Mutating a two-helix minibinder against a bacterial IS630 family transposase

Target: MLVLFQDEARFGRMSDPARCWVPYPVRPVVELALVREFRYFYAAIGPQEGTLDWMVFDSMKTEEMSRFLIQVSKAHPDNHVVMILDGASSHRALALHVPENVSLLRLPPYSPELNPVEILWHELREKHCSNRVFETLAAVQAEVEVGMRAMARNSNAVARLSAWDWILYGIVMNAT

Starting binder: DDDDDDDEEKKKERLKAVIRLLIELYPRLAMIKEMAEELEENNGDGDAVEILRRAVKEAIAEFQEKFDEVDEEYQ

Structure prediction before any mutation:
Amino acid sequence: MLVLFQDEARFGRMSDPARCWVPYPVRPVVELALVREFRYFYAAIGPQEGTLDWMVFDSMKTEEMSRFLIQVSKAHPDNHVVMILDGASSHRALALHVPENVSLLRLPPYSPELNPVEILWHELREKHCSNRVFETLAAVQAEVEVGMRAMARNSNAVARLSAWDWILYGIVMNAT
Amino acid sequence: DDDDDDDEEKKKERLKAVIRLLIELYPRLAMIKEMAEELEENNGDGDAVEILRRAVKEAIAEFQEKFDEVDEEYQ
């Protein structure tokens, strides 16, 4: 049995323009922004195991969420996954494919204080995006992917991100 | 000013209510796991997996209803 917290975040070429040094681009940055403005990272964190499952997409539709759930299901074939997610309307669609070993529990809308994945996004932005202007979305994606792979290899770091008192209380009291 | 204080207090109480439910979820899932393990031990493995999945789905539906009640109460 695995309990995972799930969230999405978008990353653009200028995620903090007030702090970015703006180099001379080969093309004007503004002209590249409108059509390929963001990459969408999906992540699920398991506090007890220090698990991090993630994917990146060009959009944030029901199909992308279904593909993410399938990957999580395949990554944990011997477990039932209870995935705790925000109550955003995009995850309530009837077309959503939920694998047999996955159950979704939707928090009330607008509850970011309850989702430890928000801390992951903050760390990625600080370490990989702050003070930078990227020439392409592919460059943004590659840099954020470096951070995600590093975090996924370090289960202790993932567990520490999600080591909130109430989460640990629930896990510890029931593991013994 | 008073309205702002009331809104802040409502957000805190909503957060506490959701946290209490999440804390209750963990022991509920642990009980389901133990039940499924006992069934597998006594009766074999095939039915235990399906019983586990059904019990988890039923528990999630119960907690989802409780979360929806919190959302309605603290809107």
């Amino acid at each position: 049995m695995l309990v995972l917290f799930q969230d999405e975040a978008r990353f653009g070429r200028m995620s903090d323009p007030a702090r970015c040094w703006v180099p001379y681009p080969v093309r004007p940055v503004v002209e590249l922004a409108l059509v390929r403005e963001f990459r969408y990272f999906y992540a699920a964190i398991g506090p007890q195991e220090g698990t991090l499952d993630w994917m990146v997409f060009d959009s944030m539709k029901t199909e992308e969420m279904s593909r993410f759930l399938i990957q999580v299901s395949k990554a944990h074939p011997d477990n039932h996954v209870v995935m705790i997610l925000d109550g955003a309307s995009s995850h309530r669609a009837l077309a959503l494919h939920v694998p047999e070993n996955v159950s979704l529990l939707r928090l009330p809308p607008y509850s970011p204080e309850l989702n430890p994945v928000e801390i992951l996004w903050h760390e990625l932005r600080e370490k990989h995006c702050s003070n930078r202007v990227f020439e392409t979305l592919a460059a943004v994606q590659a840099e954020v992917e470096v951070g995600m792979r590093a975090m996924a290899r370090n289960s202790n770091a993932v567990a520490r991100l999600s080591a909130w008192d109430w989460i640990l209380y629930g896990i510890v009291m029931n593991a013994t | 000013d008073d309205d702002d204080d009331d809104d802040e207090e409502k957000k805190k109480e909503r957060l506490k209510a959701v946290i209490r439910l999440l804390i209750e979820l963990y022991p509920r899932l642990a009980m389901i796991k133990e039940m499924a393990e006992e069934l597998e031990e006594n009766n074999g493995d095939g039915d235990a997996v399906e019983i586990l999945r059904r019990a988890v789905k039923e528990a999630i539906a119960e907690f989802q209803e409780k979360f929806d009640e919190v959302d309605e109460e603290y809107q």

The site spans target strand residues such as V3, V82 and L105, the L107–S111 loop, and helical residues including L114 and W166. Binder helix 1 runs from the loop past W166 to N174, while helix 2 crosses the strands. All structures and binding outcomes here are computed, not measured. Each mutant is compared with the parent, the best binder up to that point.

1. P27→L + F67→D is predicted to strongly disfavor binding. Binder P27 only grazes target N174, but F67 covers L105, L107 and P108. A carboxylate suits that nonpolar patch poorly, making it the likelier culprit, though the mutant has no reliable pose to confirm this.

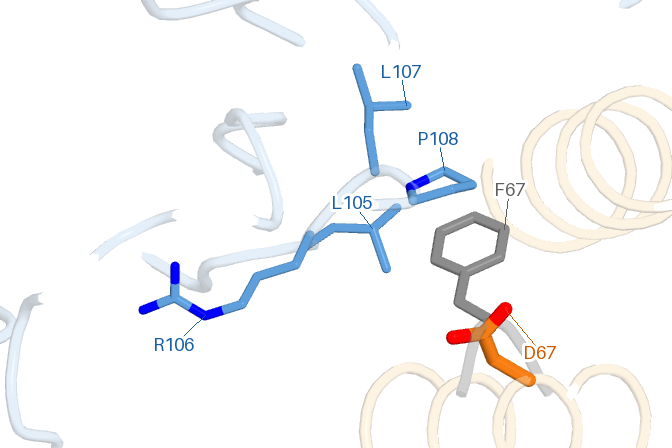
F67→D beside target L105, L107 and P108, with the old side chain gray, the new one orange and target residues blue. In every panel, a dashed line is a polar contact in that particular model; the text counts only contacts that most of the models share.

2. The predicted effect of R14→N + L29→K is severely detrimental, leaving no trustworthy pose. Binder R14 hydrogen-bonds to the target's P109 backbone, and L29 rests against M1 and V82. Asparagine may be too short, and lysine would bring charge to a greasy spot.

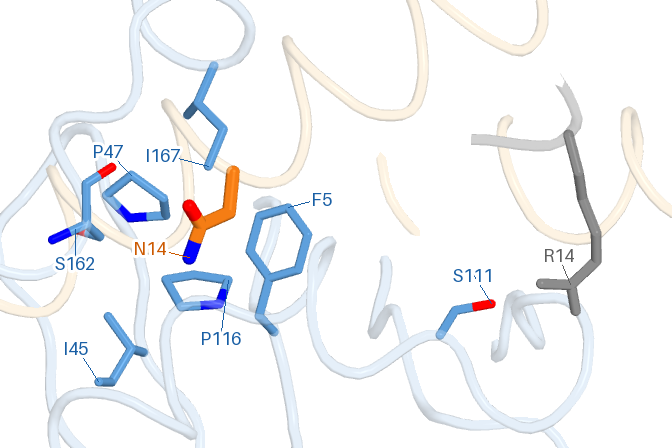
R14→N overlaid on the parent's pose, with target F5, S111 and P116.

3. Given L29→I + A30→L, the mutant is expected to fall far short of the parent. Its placement is uncertain. Earlier branching could spoil the fit against target M1 and V82, or leucine could crowd target N174, which alanine touches.

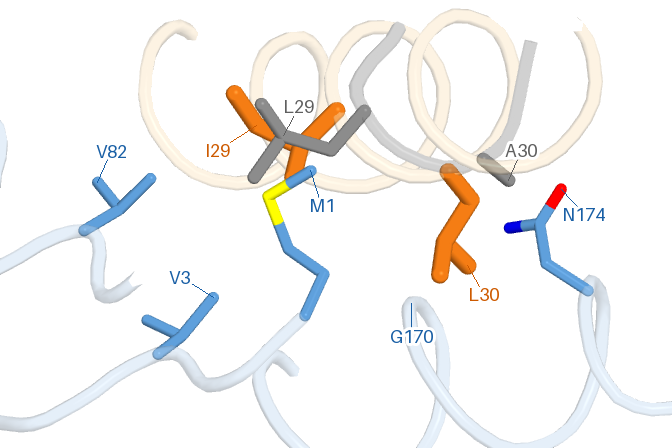
L29→I + A30→L near target M1, V82 and N174.

4. Introducing L25→M + Q64→N greatly impairs predicted binding, with no dependable pose. Binder L25 merely brushes target V82, I84 and L105, whereas Q64 lies along L105 and R106 and hydrogen-bonds to the R106 backbone. Asparagine keeps the amide but may lack the reach.

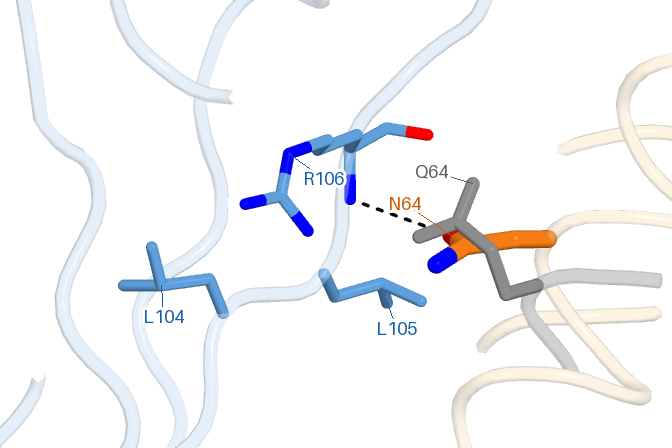
Q64→N beside target L105 and R106.

5. Grafting R53→T + I60→L onto the parent loosens its modelled grip drastically. Threonine cannot reproduce binder R53's salt bridge to target E100, and leucine reshapes the side chain facing V82 and L105. With the complex unresolved, either could be responsible.

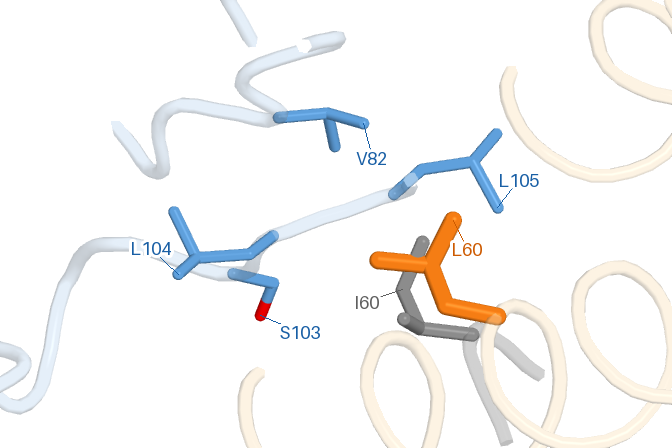
I60→L beside target V82 and L105.

6. I19→T + L25→Y is predicted to disfavor binding heavily, and no clear pose emerges. Threonine puts a hydroxyl where binder I19 meets target L114 and W166, while tyrosine adds bulk and polarity near V82, I84 and L105. Either group might be costly to bury.

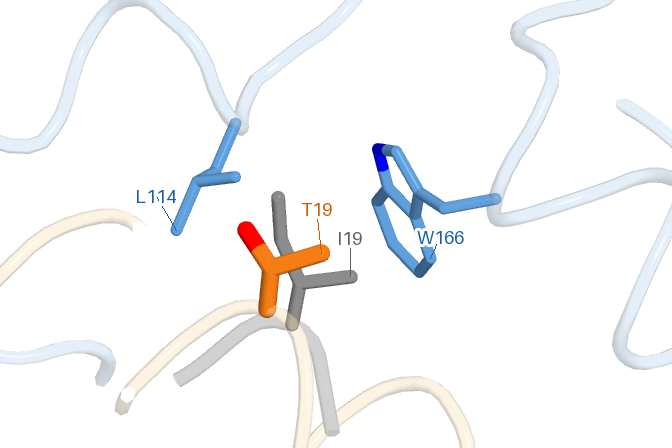
I19→T beside target L114 and W166.

7. The computed effect of L15→I + K33→E is favorable. Binder I15 keeps leucine's contacts with target E113 and L114. Where K33 had no steady partner, E33 touches target M1 and hydrogen-bonds to its backbone. That new bond is a plausible source of the gain, though neither mutation is tested alone. This mutant becomes the parent.

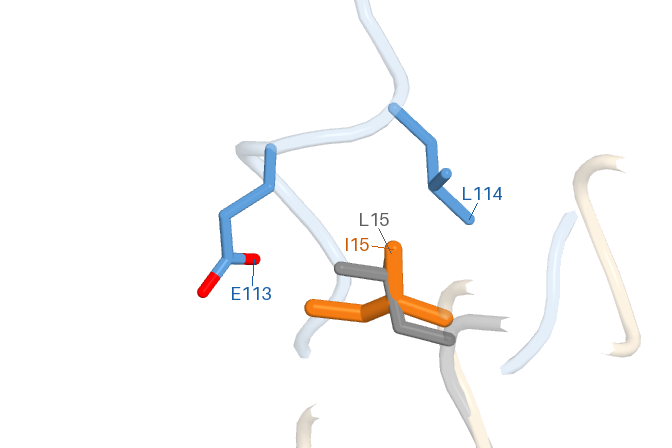
L15→I beside target E113 and L114.

8. Given K11→R + L25→F, the mutant is expected to roughly equal the parent. Binder R11 forms a salt bridge with target E113 that lysine lacked, and F25 turns a glancing touch into packing against V82 and L105. Binder I60, however, trades target V82 for S103 and L104. The added contacts bring no clear gain, so the parent stays.

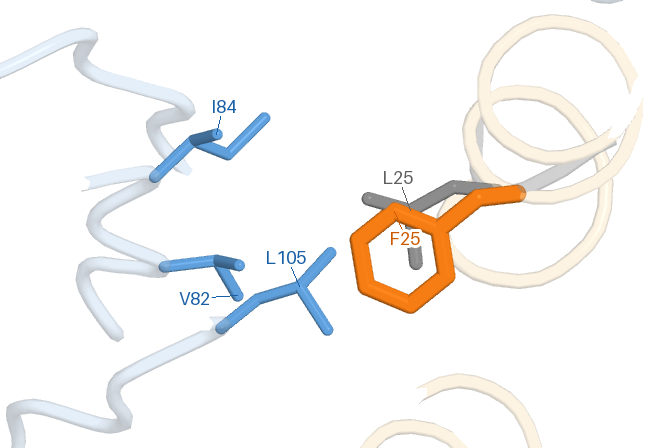
L25→F among target V82, I84 and L105.

9. Introducing L52→D + Q64→M sharply impairs predicted binding. Binder D52 nearly loses leucine's contact with target H80. M64 still lies along target L105 and R106 but has no amide for the backbone hydrogen bond, suggesting that packing alone may not suffice there. Binder I23 and Y26 also lose target W166 and G170, respectively.

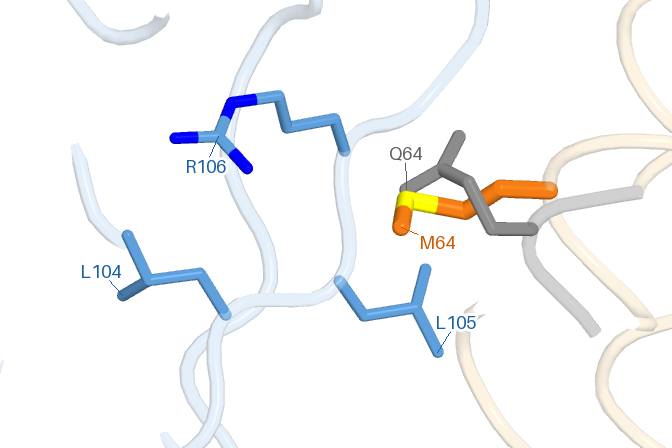
Q64→M beside target L105 and R106.

10. Grafting I19→Y + I23→V onto the parent leaves its modelled grip about the same. Binder Y19 keeps target L114 but loses W166, and the shorter V23 lets go of W166 and Y169. This edge of the interface seems forgiving, but the mutations are not kept.

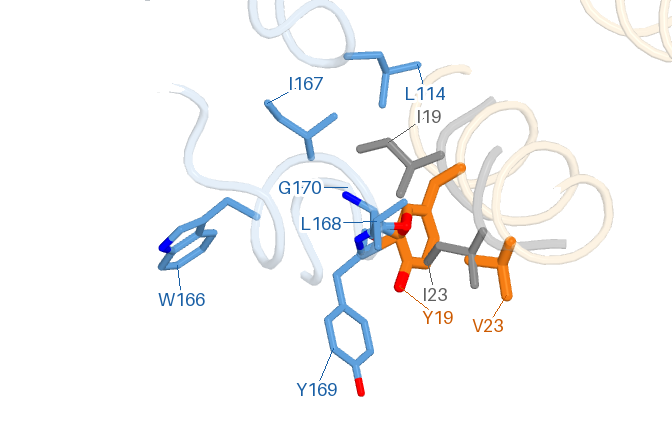
I19→Y + I23→V near target L114, W166 and Y169.

11. E33→Q + I60→K is predicted to strongly disfavor binding, with no credible pose. Glutamine removes the charge beside target M1 but can still hydrogen-bond. Lysine looks more disruptive, since it would place a charge against target V82 and L105.

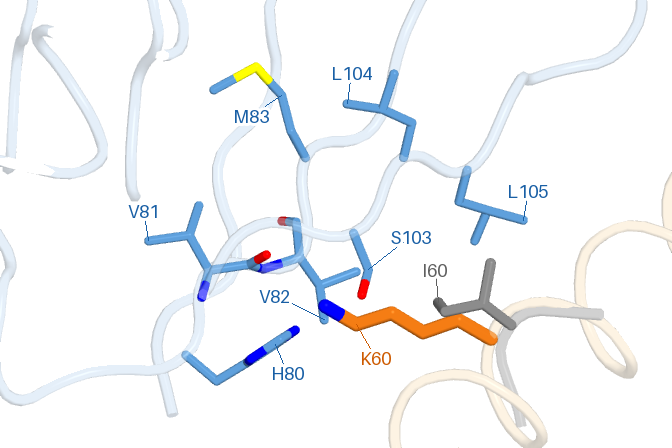
I60→K overlaid on the parent's pose, with target V82, S103 and L105.

12. The predicted effect of R14→T + Y26→H is very detrimental. Neither new residue holds a steady contact, so the bond to the target's P109 backbone disappears, along with tyrosine's packing against V3, G170 and I171. Histidine may be too small and polar for that surface. Binder L22, I23 and F67 lose contacts too.

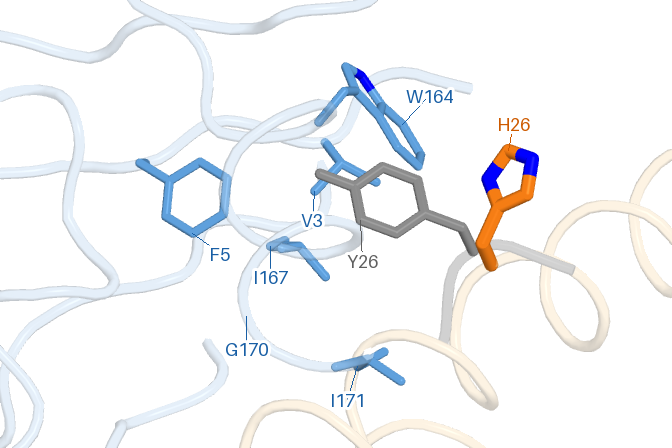
Y26→H near target V3, G170 and I171.

13. Given I19→V + Y26→L, the mutant is expected to fall short of the parent. Binder V19 keeps target W166 but loses L114, while L26 keeps V3 and G170 but loses I171. Both remain hydrophobic, so reduced reach is a reasonable explanation.

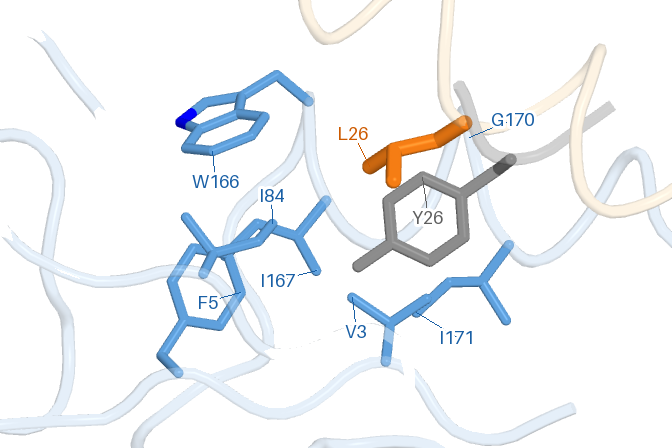
Y26→L near target V3, G170 and I171.

14. Introducing Q64→W + F67→I severely impairs predicted binding, leaving the pose in doubt. Tryptophan replaces the amide bonded to target R106 with a bulky ring, and isoleucine swaps the flat ring over L105, L107 and P108 for a branched chain. Their effects cannot be separated.

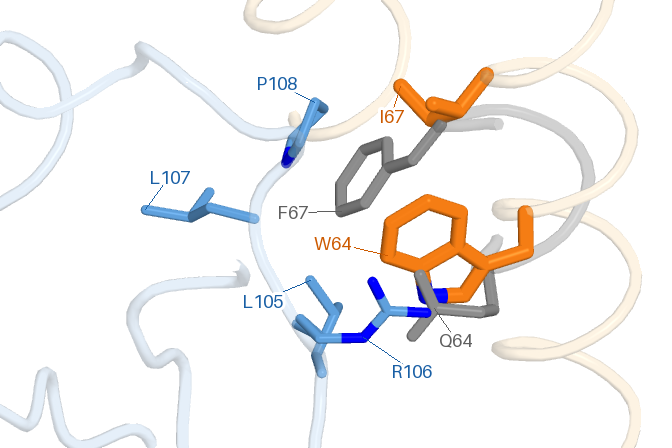
Q64→W + F67→I along target L105 through P108.

15. Grafting L52→I + I60→K onto the parent loosens its modelled grip greatly, and no convincing pose results. The change beside target H80 is conservative. Lysine at binder position 60 has now fared badly with different partners, strengthening the suspicion that target V82 and L105 tolerate charge poorly.

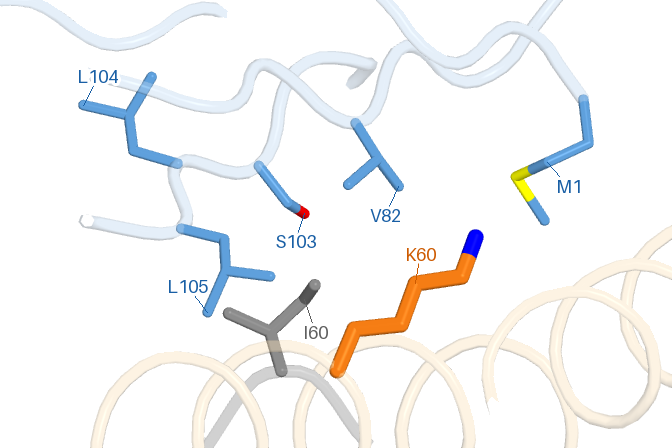
I60→K overlaid on the parent's pose, with target V82, L104 and L105.

16. R53→I + F63→I is predicted to disfavor binding. Binder I53 still touches target H80 but forfeits arginine's salt bridge and backbone hydrogen bond to E100. I63 retains phenylalanine's contact with target L105, so the lost polar interactions are the more evident cost.

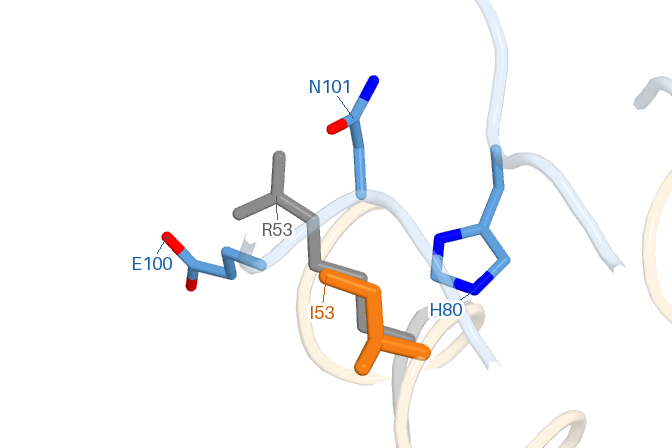
R53→I near target H80 and E100.

17. The computed effect of I60→T + F67→L is about neutral. Binder T60 keeps target V82 and exchanges L105 for S103, while L67 holds only L105. Threonine is uncharged and branches like isoleucine, which may explain its tolerance, and position 67 apparently need not be aromatic. The parent stays.

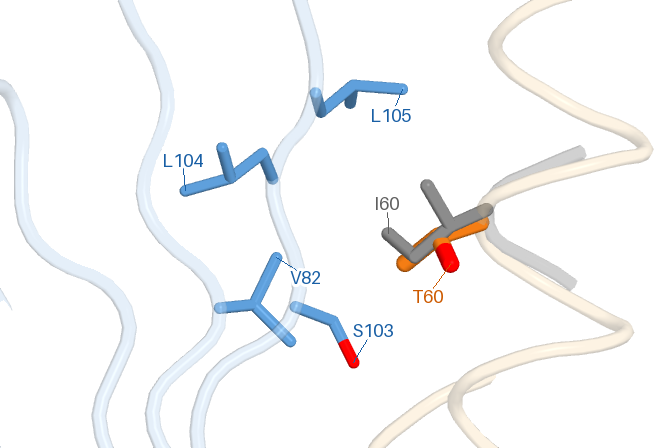
I60→T near target V82, S103 and L105.

18. Given K11→H + V18→S, the mutant is expected to surpass the parent. Unlike lysine, binder H11 leans against target E113 and hydrogen-bonds to it. The smaller S18 keeps target L114 but releases P108. Nearby, binder R14 swaps its P109 hydrogen bond for contact with P108, I15 gains S111, and D71 gains P109. A better fit around this loop may explain the gain, though neither mutation can be credited alone. Both are kept.

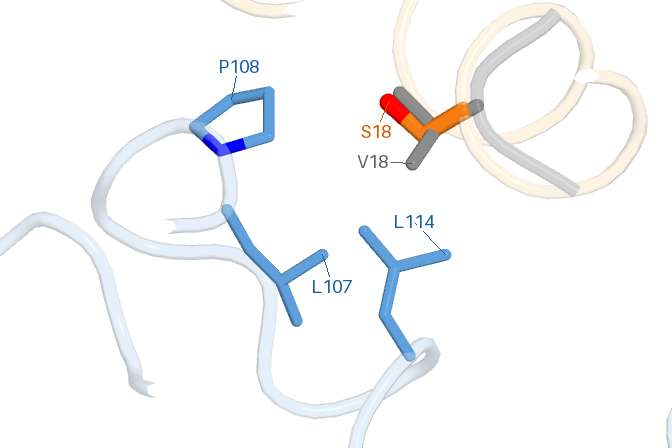
V18→S near target L107, P108 and L114.

The best design overall carries K11→H + L15→I + V18→S + K33→E, and is predicted to bind better than the starting binder, with a confidently modelled interface.

Final binder: DDDDDDDEEKHKERIKASIRLLIELYPRLAMIEEMAEELEENNGDGDAVEILRRAVKEAIAEFQEKFDEVDEEYQ

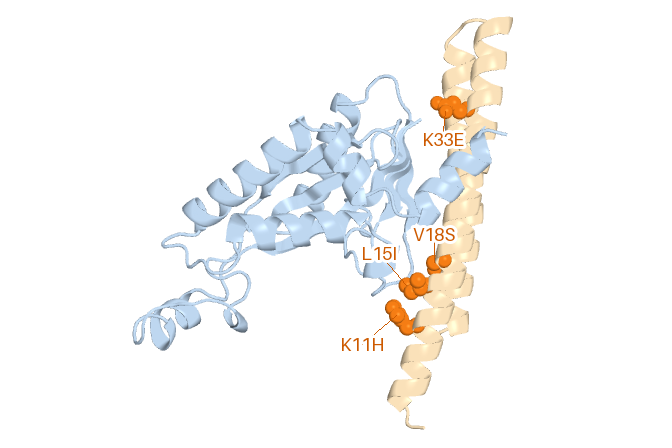
The final complex, with the target pale blue, the binder pale orange and the side chains that differ from the start as orange spheres.

So what does this target want? Allowing for the paired mutations, the predictions favor a hydrophobic center with polar contacts around it. On binder helix 1, that means I15, I19 and L22 along target L114 and W166, a large aromatic at 26 against V3, G170 and I171, and L29 and A30 near M1 and N174. On helix 2, it means an uncharged, beta-branched residue at 60 and phenylalanine or leucine at 67 over the target's L105 region.

The favored polar contacts are binder H11 to target E113, E33 to the M1 backbone, R53 to E100, and Q64 to the R106 backbone. Binder R14 also seems worth keeping, although its hydrogen bond is dispensable.

The predictions argue against charge at binder positions 29, 52, 60 and 67, smaller residues at 14 and 26, and replacing R53 or Q64. Extra contacts alone do not guarantee better predicted binding.